Substitutions in a minibinder against a DUF7662 protein

The target is a DUF7662 domain-containing protein from Alphaproteobacteria, possibly a single domain of it.

Target sequence: MSREALMRDAARRGKYAPLYRHLDQMRGDEWATTFRELEQILGFRLPNSARLYRPWWANDVKSGHSQSMAWSMAGWKTGNVDLDAETLEFRRDKR

Starting minibinder, 89 residues: PSSISDLSSEDREELRRLMREAAEAVERGSPEERRRAVLRFLDKVSELFGIVFSERAKERLIEGMADDIEFLYGLLESDPEPAREYAAQ

Structure prediction before any mutation:
């Protein structure tokens, strides 16, 4: 199994799999959303670190964080994270 | 040590065990059990890496989820400077 296939499998099986599935099925290149909408998609509260530590939203997959694996393996990246407004954007990752 | 990979295998095993105990305690433990397990884990991180946790960071972790514990652990696996920043906030 390739490294990418292993990473995608991890994203599909992890705690953030509902976000992976939502993003994988989306059309378009941009999605502006809120922490509340993400929690509705996920079915659970975002962890405290997501609300209090902006780099929680970083697009780094090499650290193995399940949240970044979920959106990155679905082909998206975060941007414009606003912890005060509790908003962010997802944009399709155009490599 | 600059990351978990620089630890002896004994210290790595103990740190991982403490991380797992803290993650379990925040999900399923009593308030006393979660505080004790989280603080034990953080004390070990401080001992091994010289990281100082603010009271805010401690409460974020004690009152948080297993994901919060695992997030900190993941920072230590790659590069402790983000972990130091996390601990200071």

The target's site combines helical residues (Asn48, Ser49, Leu52, Pro55, Trp56, Gln67) with loop residues (Lys15, Tyr16, Arg45, Leu46, Pro47, Tyr53, Ser63, His65). All structures and binding outcomes here are predictions from modeled interfaces, not measurements. Each candidate is made from, and compared with, the best design so far, called the parent sequence.

Candidate 1. Should p.Phe71Met/p.Pro82Gln be made, recognition of the target is predicted to deteriorate sharply. In the parent sequence, Phe71 on helix 4 rests against target Tyr53, Trp56 and His65, and Pro82 on helix 5 has a backbone hydrogen bond to Tyr53. The candidate cannot be placed reliably. Removing a ring from this aromatic cluster is a plausible cause, though the substitutions are not separated.

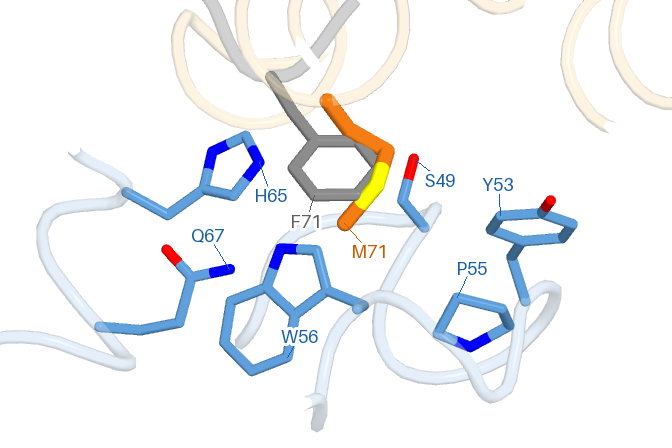
Binder p.Phe71Met near target Tyr53, Trp56 and His65, with the old side chain gray, the new one orange and target residues blue. Each close-up shows one of several predicted models, with close polar atoms joined by dashes; some don't hold up in repeat predictions, and the text doesn't count them.

Candidate 2. The p.Glu63Gln/p.Asp68Phe variant is predicted to be a far weaker binder than the parent sequence. Binder Glu63 only grazes target Asn48, but Asp68 on helix 4 hydrogen-bonds to the backbone of target Asn48 and Ser49, and to the Ser49 side chain. Phenylalanine cannot make these bonds, which may be why no dependable complex emerges.

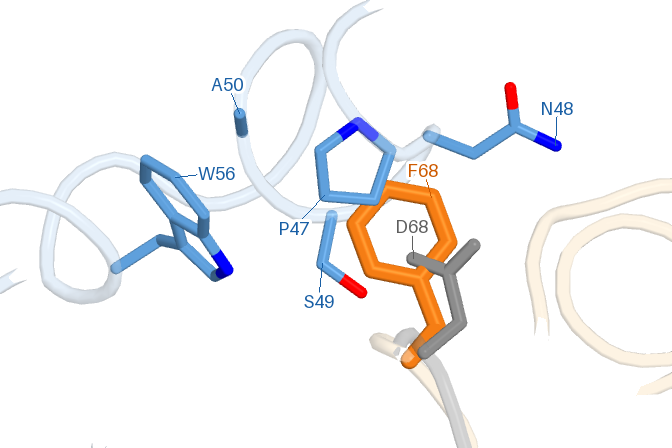
Binder p.Asp68Phe, laid onto the parent's pose, near target Pro47, Asn48 and Ser49.

Candidate 3. Predicted binding after p.Asp68Ser/p.Phe71Trp deteriorates greatly, and the binder's position becomes uncertain. Serine is polar but probably lacks the reach and charge that suit aspartate to the target backbone at Asn48 and Ser49. Tryptophan is aromatic but may be too bulky beside target Trp56 and His65. Either change could be responsible.

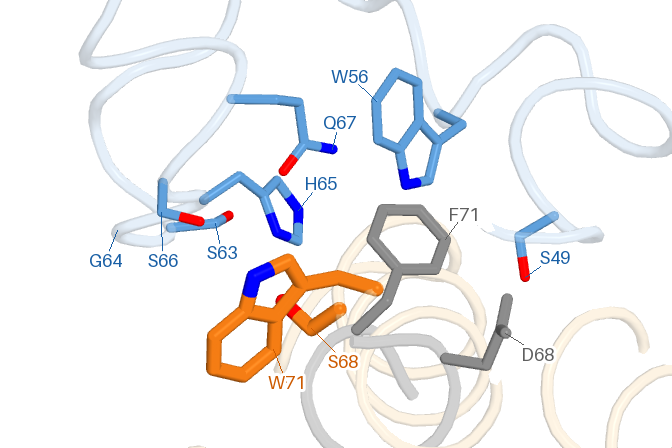
Binder p.Asp68Ser/p.Phe71Trp near target Ser49, Trp56 and His65.

Candidate 4. The computed affinity of p.Asp68Phe/p.Leu75Tyr/p.Ser78Asn/p.Glu85Leu comes out far behind. In the parent sequence, Leu75 brushes target Tyr53 and His65, Ser78 hydrogen-bonds to target Ser63, and Glu85 lies against Tyr53. The new contacts cannot be assigned with confidence. Losing the hydrogen bonds of binder Asp68 could again suffice, so the other substitutions cannot be judged.

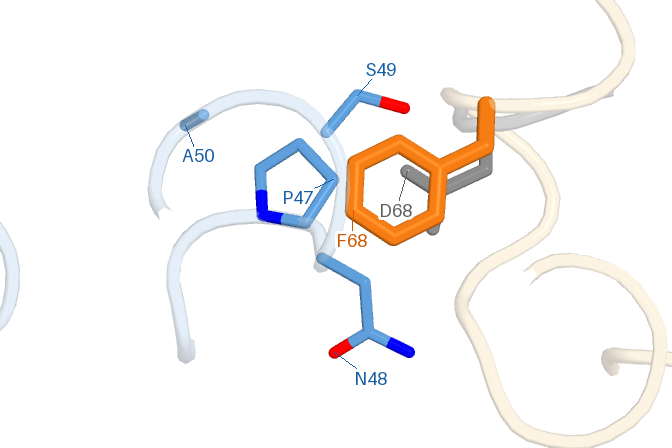
Binder p.Asp68Phe, superimposed on the parent's pose, beside target Pro47, Asn48, Ser49 and Ala50.

Candidate 5. The model suggests that p.Met65Gln/p.Gln89Leu leaves affinity higher than before. Both lie in binder loops. Gln65 keeps methionine's contact with target Pro47, and its amide adds hydrogen bonds to target Lys15 and the Arg45 backbone. Leu89 meets target Tyr53 as glutamine does, but offers the ring a nonpolar surface. Elsewhere, binder Asp67 gains packing against target Tyr16, Phe71 reaches target Ser49, and Glu85 hydrogen-bonds to Tyr53. Either substitution may drive the gain, and both enter the parent sequence.

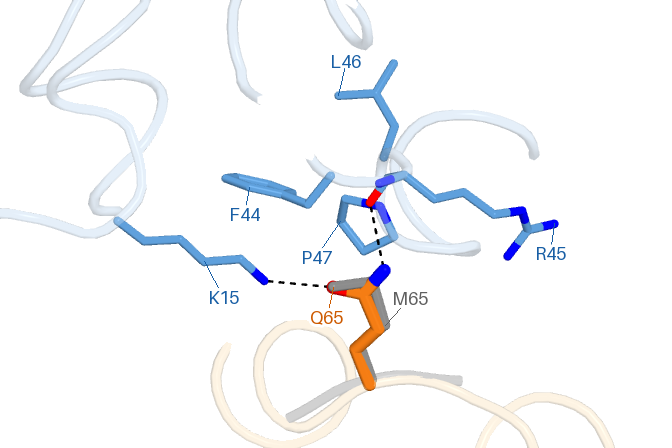
Binder p.Met65Gln near target Lys15, Arg45 and Pro47.

Candidate 6. Note: p.Arg60Phe/p.Phe71Met is expected to weaken the complex severely. On binder helix 3, Phe60 keeps arginine's contact with target Leu52 and trades packing against Asn48 for a backbone hydrogen bond. Binder Met71 still touches target Tyr53 and Trp56 but loses Ser49 and His65, suggesting that a flexible chain cannot cover the same surface as the ring. Binder Glu85 also lets go of Tyr53. A contribution from position 60 remains possible.

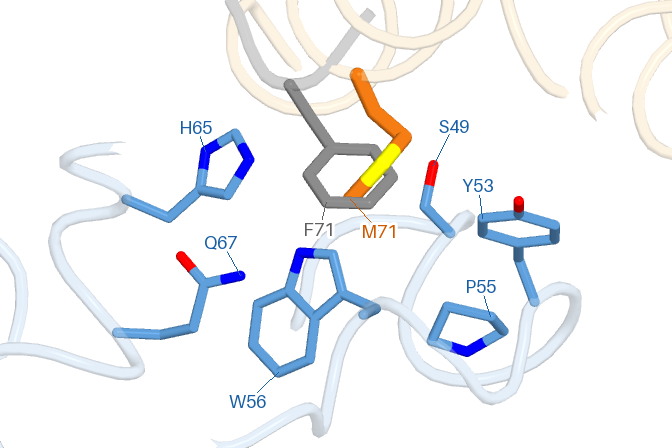
Binder p.Phe71Met among target Ser49, Tyr53, Trp56 and His65.

Candidate 7. Should p.Ser30Thr/p.Ala57Met be made, recognition of the target is predicted to improve. Binder loop position 30 has no lasting target contact with either residue. On helix 3, the longer Met57 just reaches target Leu52, which binder Leu89 now also contacts, while binder Arg60 exchanges packing against target Asn48 for a backbone hydrogen bond. Better nonpolar cover of Leu52 is a tentative explanation. Both substitutions are carried forward.

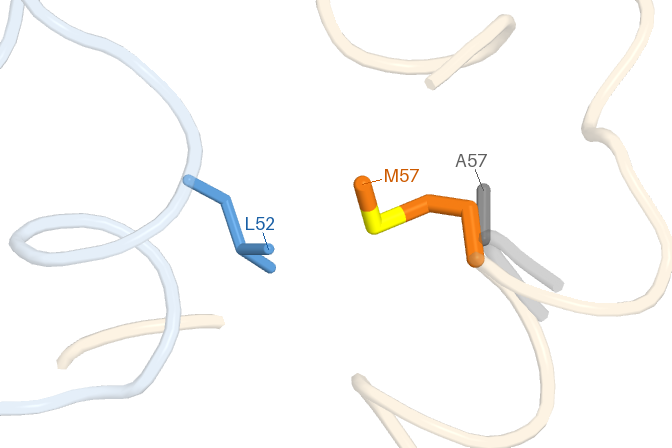
Binder p.Ala57Met beside target Leu52.

Candidate 8. The p.Glu77Arg/p.Pro82Glu variant is modeled as a weaker binder than the parent sequence. On helix 4, Arg77 skims target Ser63 and Gly64, where glutamate has no steady contact, and binder Glu82 preserves the backbone hydrogen bond to target Tyr53. Binder Ser78 gains packing against Ser63, but Arg60 loses its bond to target Asn48 and Leu89 leaves target Leu52. These indirect losses may outweigh the gains.

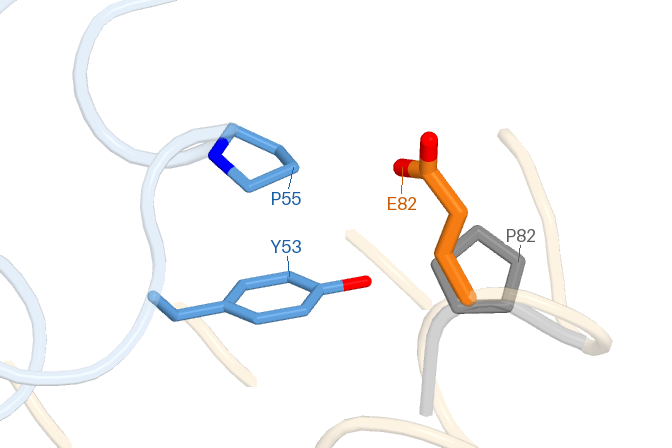
Binder p.Pro82Glu near target Tyr53 and Pro55.

Candidate 9. Computed binding after p.Arg12Gln/p.Pro82Glu deteriorates. Position 12 on binder helix 1 makes no sustained target contact before or after, and Glu82 again keeps the backbone bond to target Tyr53. Binder Ser78 gains a hydrogen bond to target Ser63 as Arg60 loses its bond to target Asn48. The contacts do not clearly explain the decline.

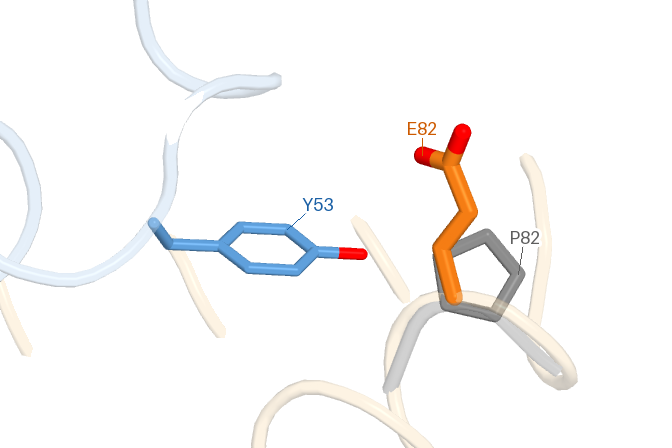
Binder p.Pro82Glu beside target Tyr53.

Candidate 10. The predicted affinity of p.Ser78Thr/p.Leu89Phe comes out about even with the parent sequence, which is retained. Binder Thr78, like serine, only grazes target Ser63, and Phe89 covers target Leu52 and Tyr53 as leucine does. Binder Met57 settles against Leu52, while Phe71 loses target Ser49. Position 89 appears to accept either an aliphatic or an aromatic side chain.

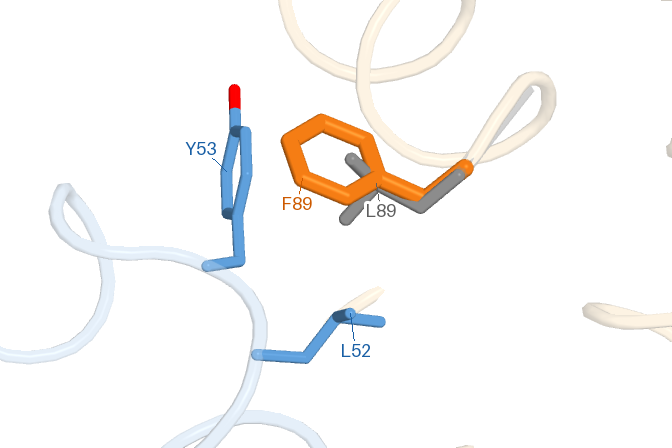
Binder p.Leu89Phe near target Leu52 and Tyr53.

Candidate 11. The model suggests that p.Arg60Gln/p.Gln65Ile/p.Gly74Ser/p.Glu85Val leaves affinity lower than before. Binder Gln60 adds a hydrogen bond to target Asn48, and position 74 stays in marginal contact with target His65. Binder Ile65 still meets target Pro47 but cannot bond to Lys15 or the Arg45 backbone. Val85 gives up glutamate's hydrogen bond and most of its contact with target Tyr53, and the binder shifts. The lost polar contacts plausibly dominate.

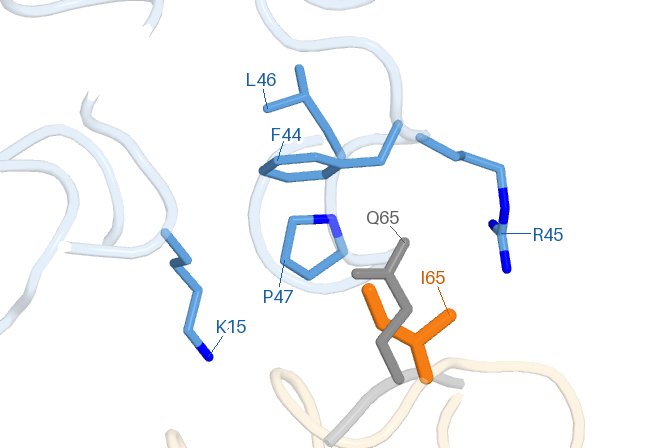
Binder p.Gln65Ile near target Lys15, Arg45 and Pro47.

Candidate 12. Note: p.Glu63Asn/p.Gln65Ser is expected to weaken the complex. Binder Asn63 picks up only a faint contact with target Asn48. Ser65 loses the bonds to target Lys15 and Arg45 and scarcely reaches Pro47, suggesting that this binder position needs length as well as polarity. The bond from binder Arg60 to Asn48 and the contact of Leu89 with target Leu52 also disappear.

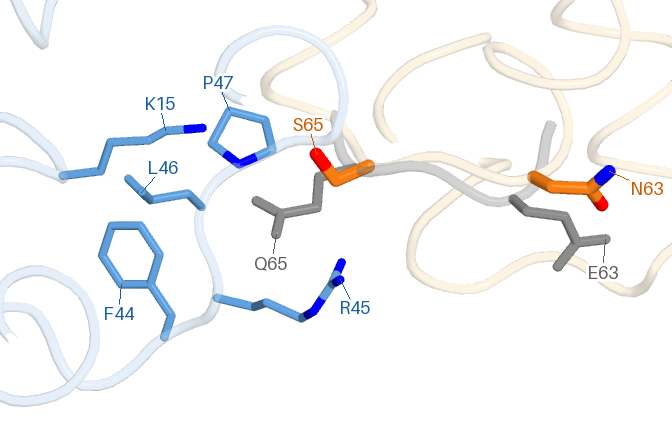
Binder p.Glu63Asn/p.Gln65Ser with target Lys15, Arg45 and Pro47.

Candidate 13. Should p.Glu77Arg/p.Pro80Ala/p.Glu81Ala/p.Pro82Glu be made, recognition of the target is predicted to improve. Binder Arg77 brushes target Ser63, Glu82 keeps the backbone bond to target Tyr53, and Leu75 now packs against that ring, although Arg60 loses its bond to target Asn48. The only difference from candidate 8 is the alanine pair on helix 5, so the pair reverses the outcome in this background. Neither position holds a target contact, and an effect on helix shape or local charge is only an inference. This candidate becomes the parent sequence.

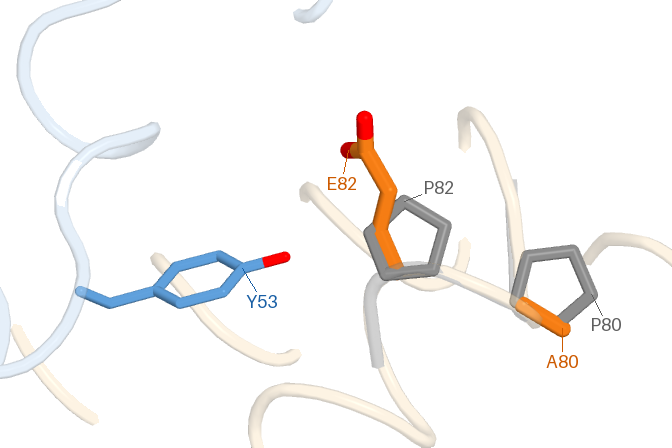
Binder p.Pro80Ala/p.Pro82Glu with target Tyr53.

Candidate 14. The p.Asp68Ser/p.Phe71Leu/p.Arg77Lys/p.Tyr86Val variant is predicted to be a much weaker binder, with no trustworthy placement on the target. Besides the Asp68 carboxylate and Phe71 ring, the binder loses Tyr86 on helix 5, which hydrogen-bonds to target Ser49 and lies against Ser49 and Tyr53. The smaller replacements probably leave the center of the site poorly engaged, but their effects cannot be separated.

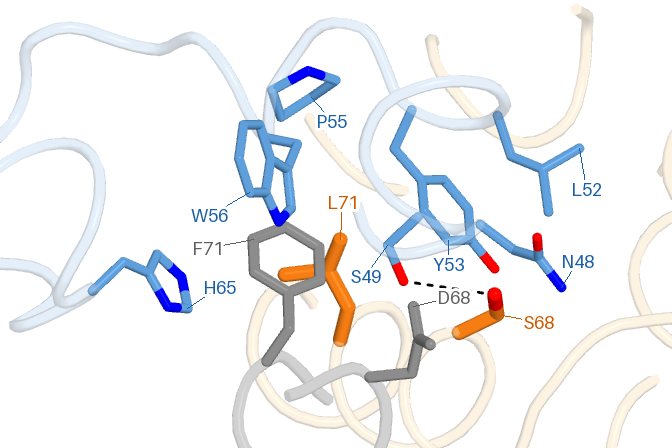
Binder p.Asp68Ser/p.Phe71Leu near target Asn48, Ser49, Tyr53 and Trp56.

Candidate 15. Modeled binding after p.Arg77Lys/p.Glu82Leu remains comparable, and the parent sequence stands. Binder Lys77 keeps the positive charge and the light touch on target Ser63, while Asp68 loses its packing against target Asn48. Binder Leu82 retains the hydrogen bond to target Tyr53, presumably because a backbone bond depends little on the side chain.

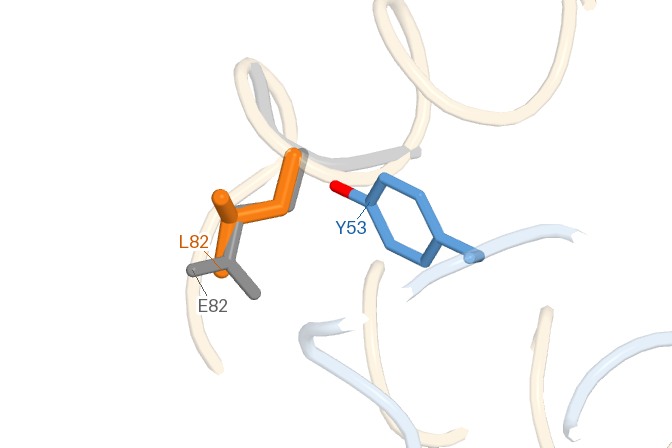
Binder p.Glu82Leu beside target Tyr53.

Candidate 16. The computed affinity of p.Gln65Asn/p.Asp68Lys/p.Arg77Val/p.Leu89Ile comes out far behind, and no reliable binding arrangement is found. Binder Lys68 puts a long, positive side chain where aspartate bonds to target Asn48 and Ser49, a likely mismatch. Binder Asn65 may also be too short to bridge target Lys15 and Arg45. No substitution is isolated as the cause.

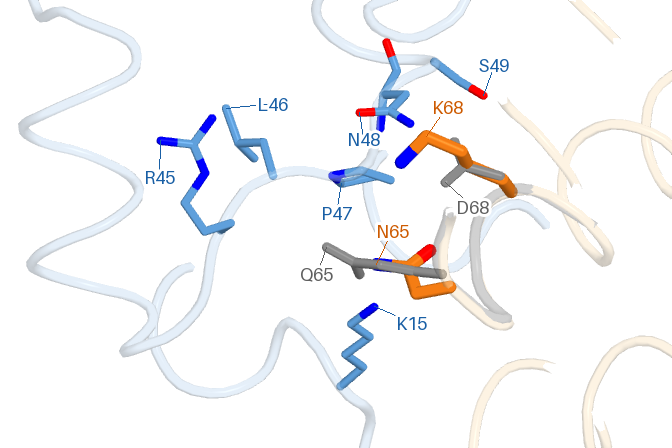
Binder p.Gln65Asn/p.Asp68Lys, laid onto the parent's pose, near target Lys15, Arg45, Asn48 and Ser49.

The best design overall is candidate 13, predicted to bind far better than the starting minibinder. It carries p.Ser30Thr/p.Ala57Met/p.Met65Gln/p.Glu77Arg/p.Pro80Ala/p.Glu81Ala/p.Pro82Glu/p.Gln89Leu.

Final sequence: PSSISDLSSEDREELRRLMREAAEAVERGTPEERRRAVLRFLDKVSELFGIVFSERMKERLIEGQADDIEFLYGLLRSDAAEAREYAAL

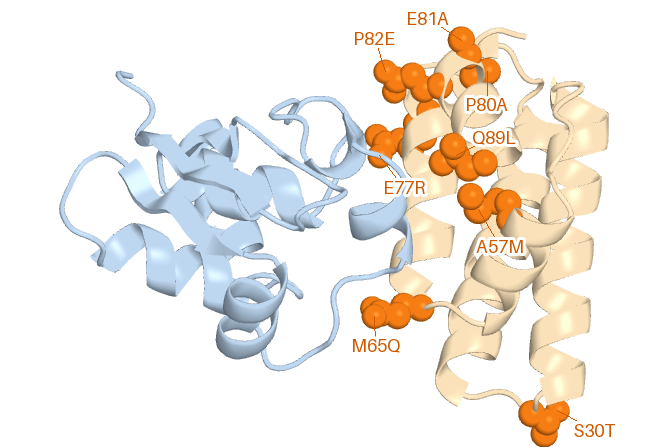
The whole final complex, with the target pale blue, the binder pale orange and side chains that differ from the start as orange spheres.

The predictions favor a binder anchored by helix 4, with a short carboxylate, Asp68, facing target Asn48 and Ser49, and a phenyl ring, Phe71, among target Tyr53, Trp56 and His65. Every candidate replacing either fares far worse, though always alongside other substitutions. Nearby, they favor a long, polar Gln65 reaching target Lys15 and the Arg45 backbone. Binder Asp67, never varied, adds a salt bridge to Lys15 and a hydrogen bond to target Tyr16.

The favored design also surrounds target Tyr53 with binder Leu75, Glu85, Tyr86 and the backbone at position 82, and a leucine or phenylalanine at binder position 89 can span target Leu52 and Tyr53. Binder positions 77, 78 and 82 allow some variation, depending on their neighbors. The predictions argue against removing the carboxylate at binder position 68, replacing or enlarging the ring at 71, and using a short or nonpolar side chain at 65.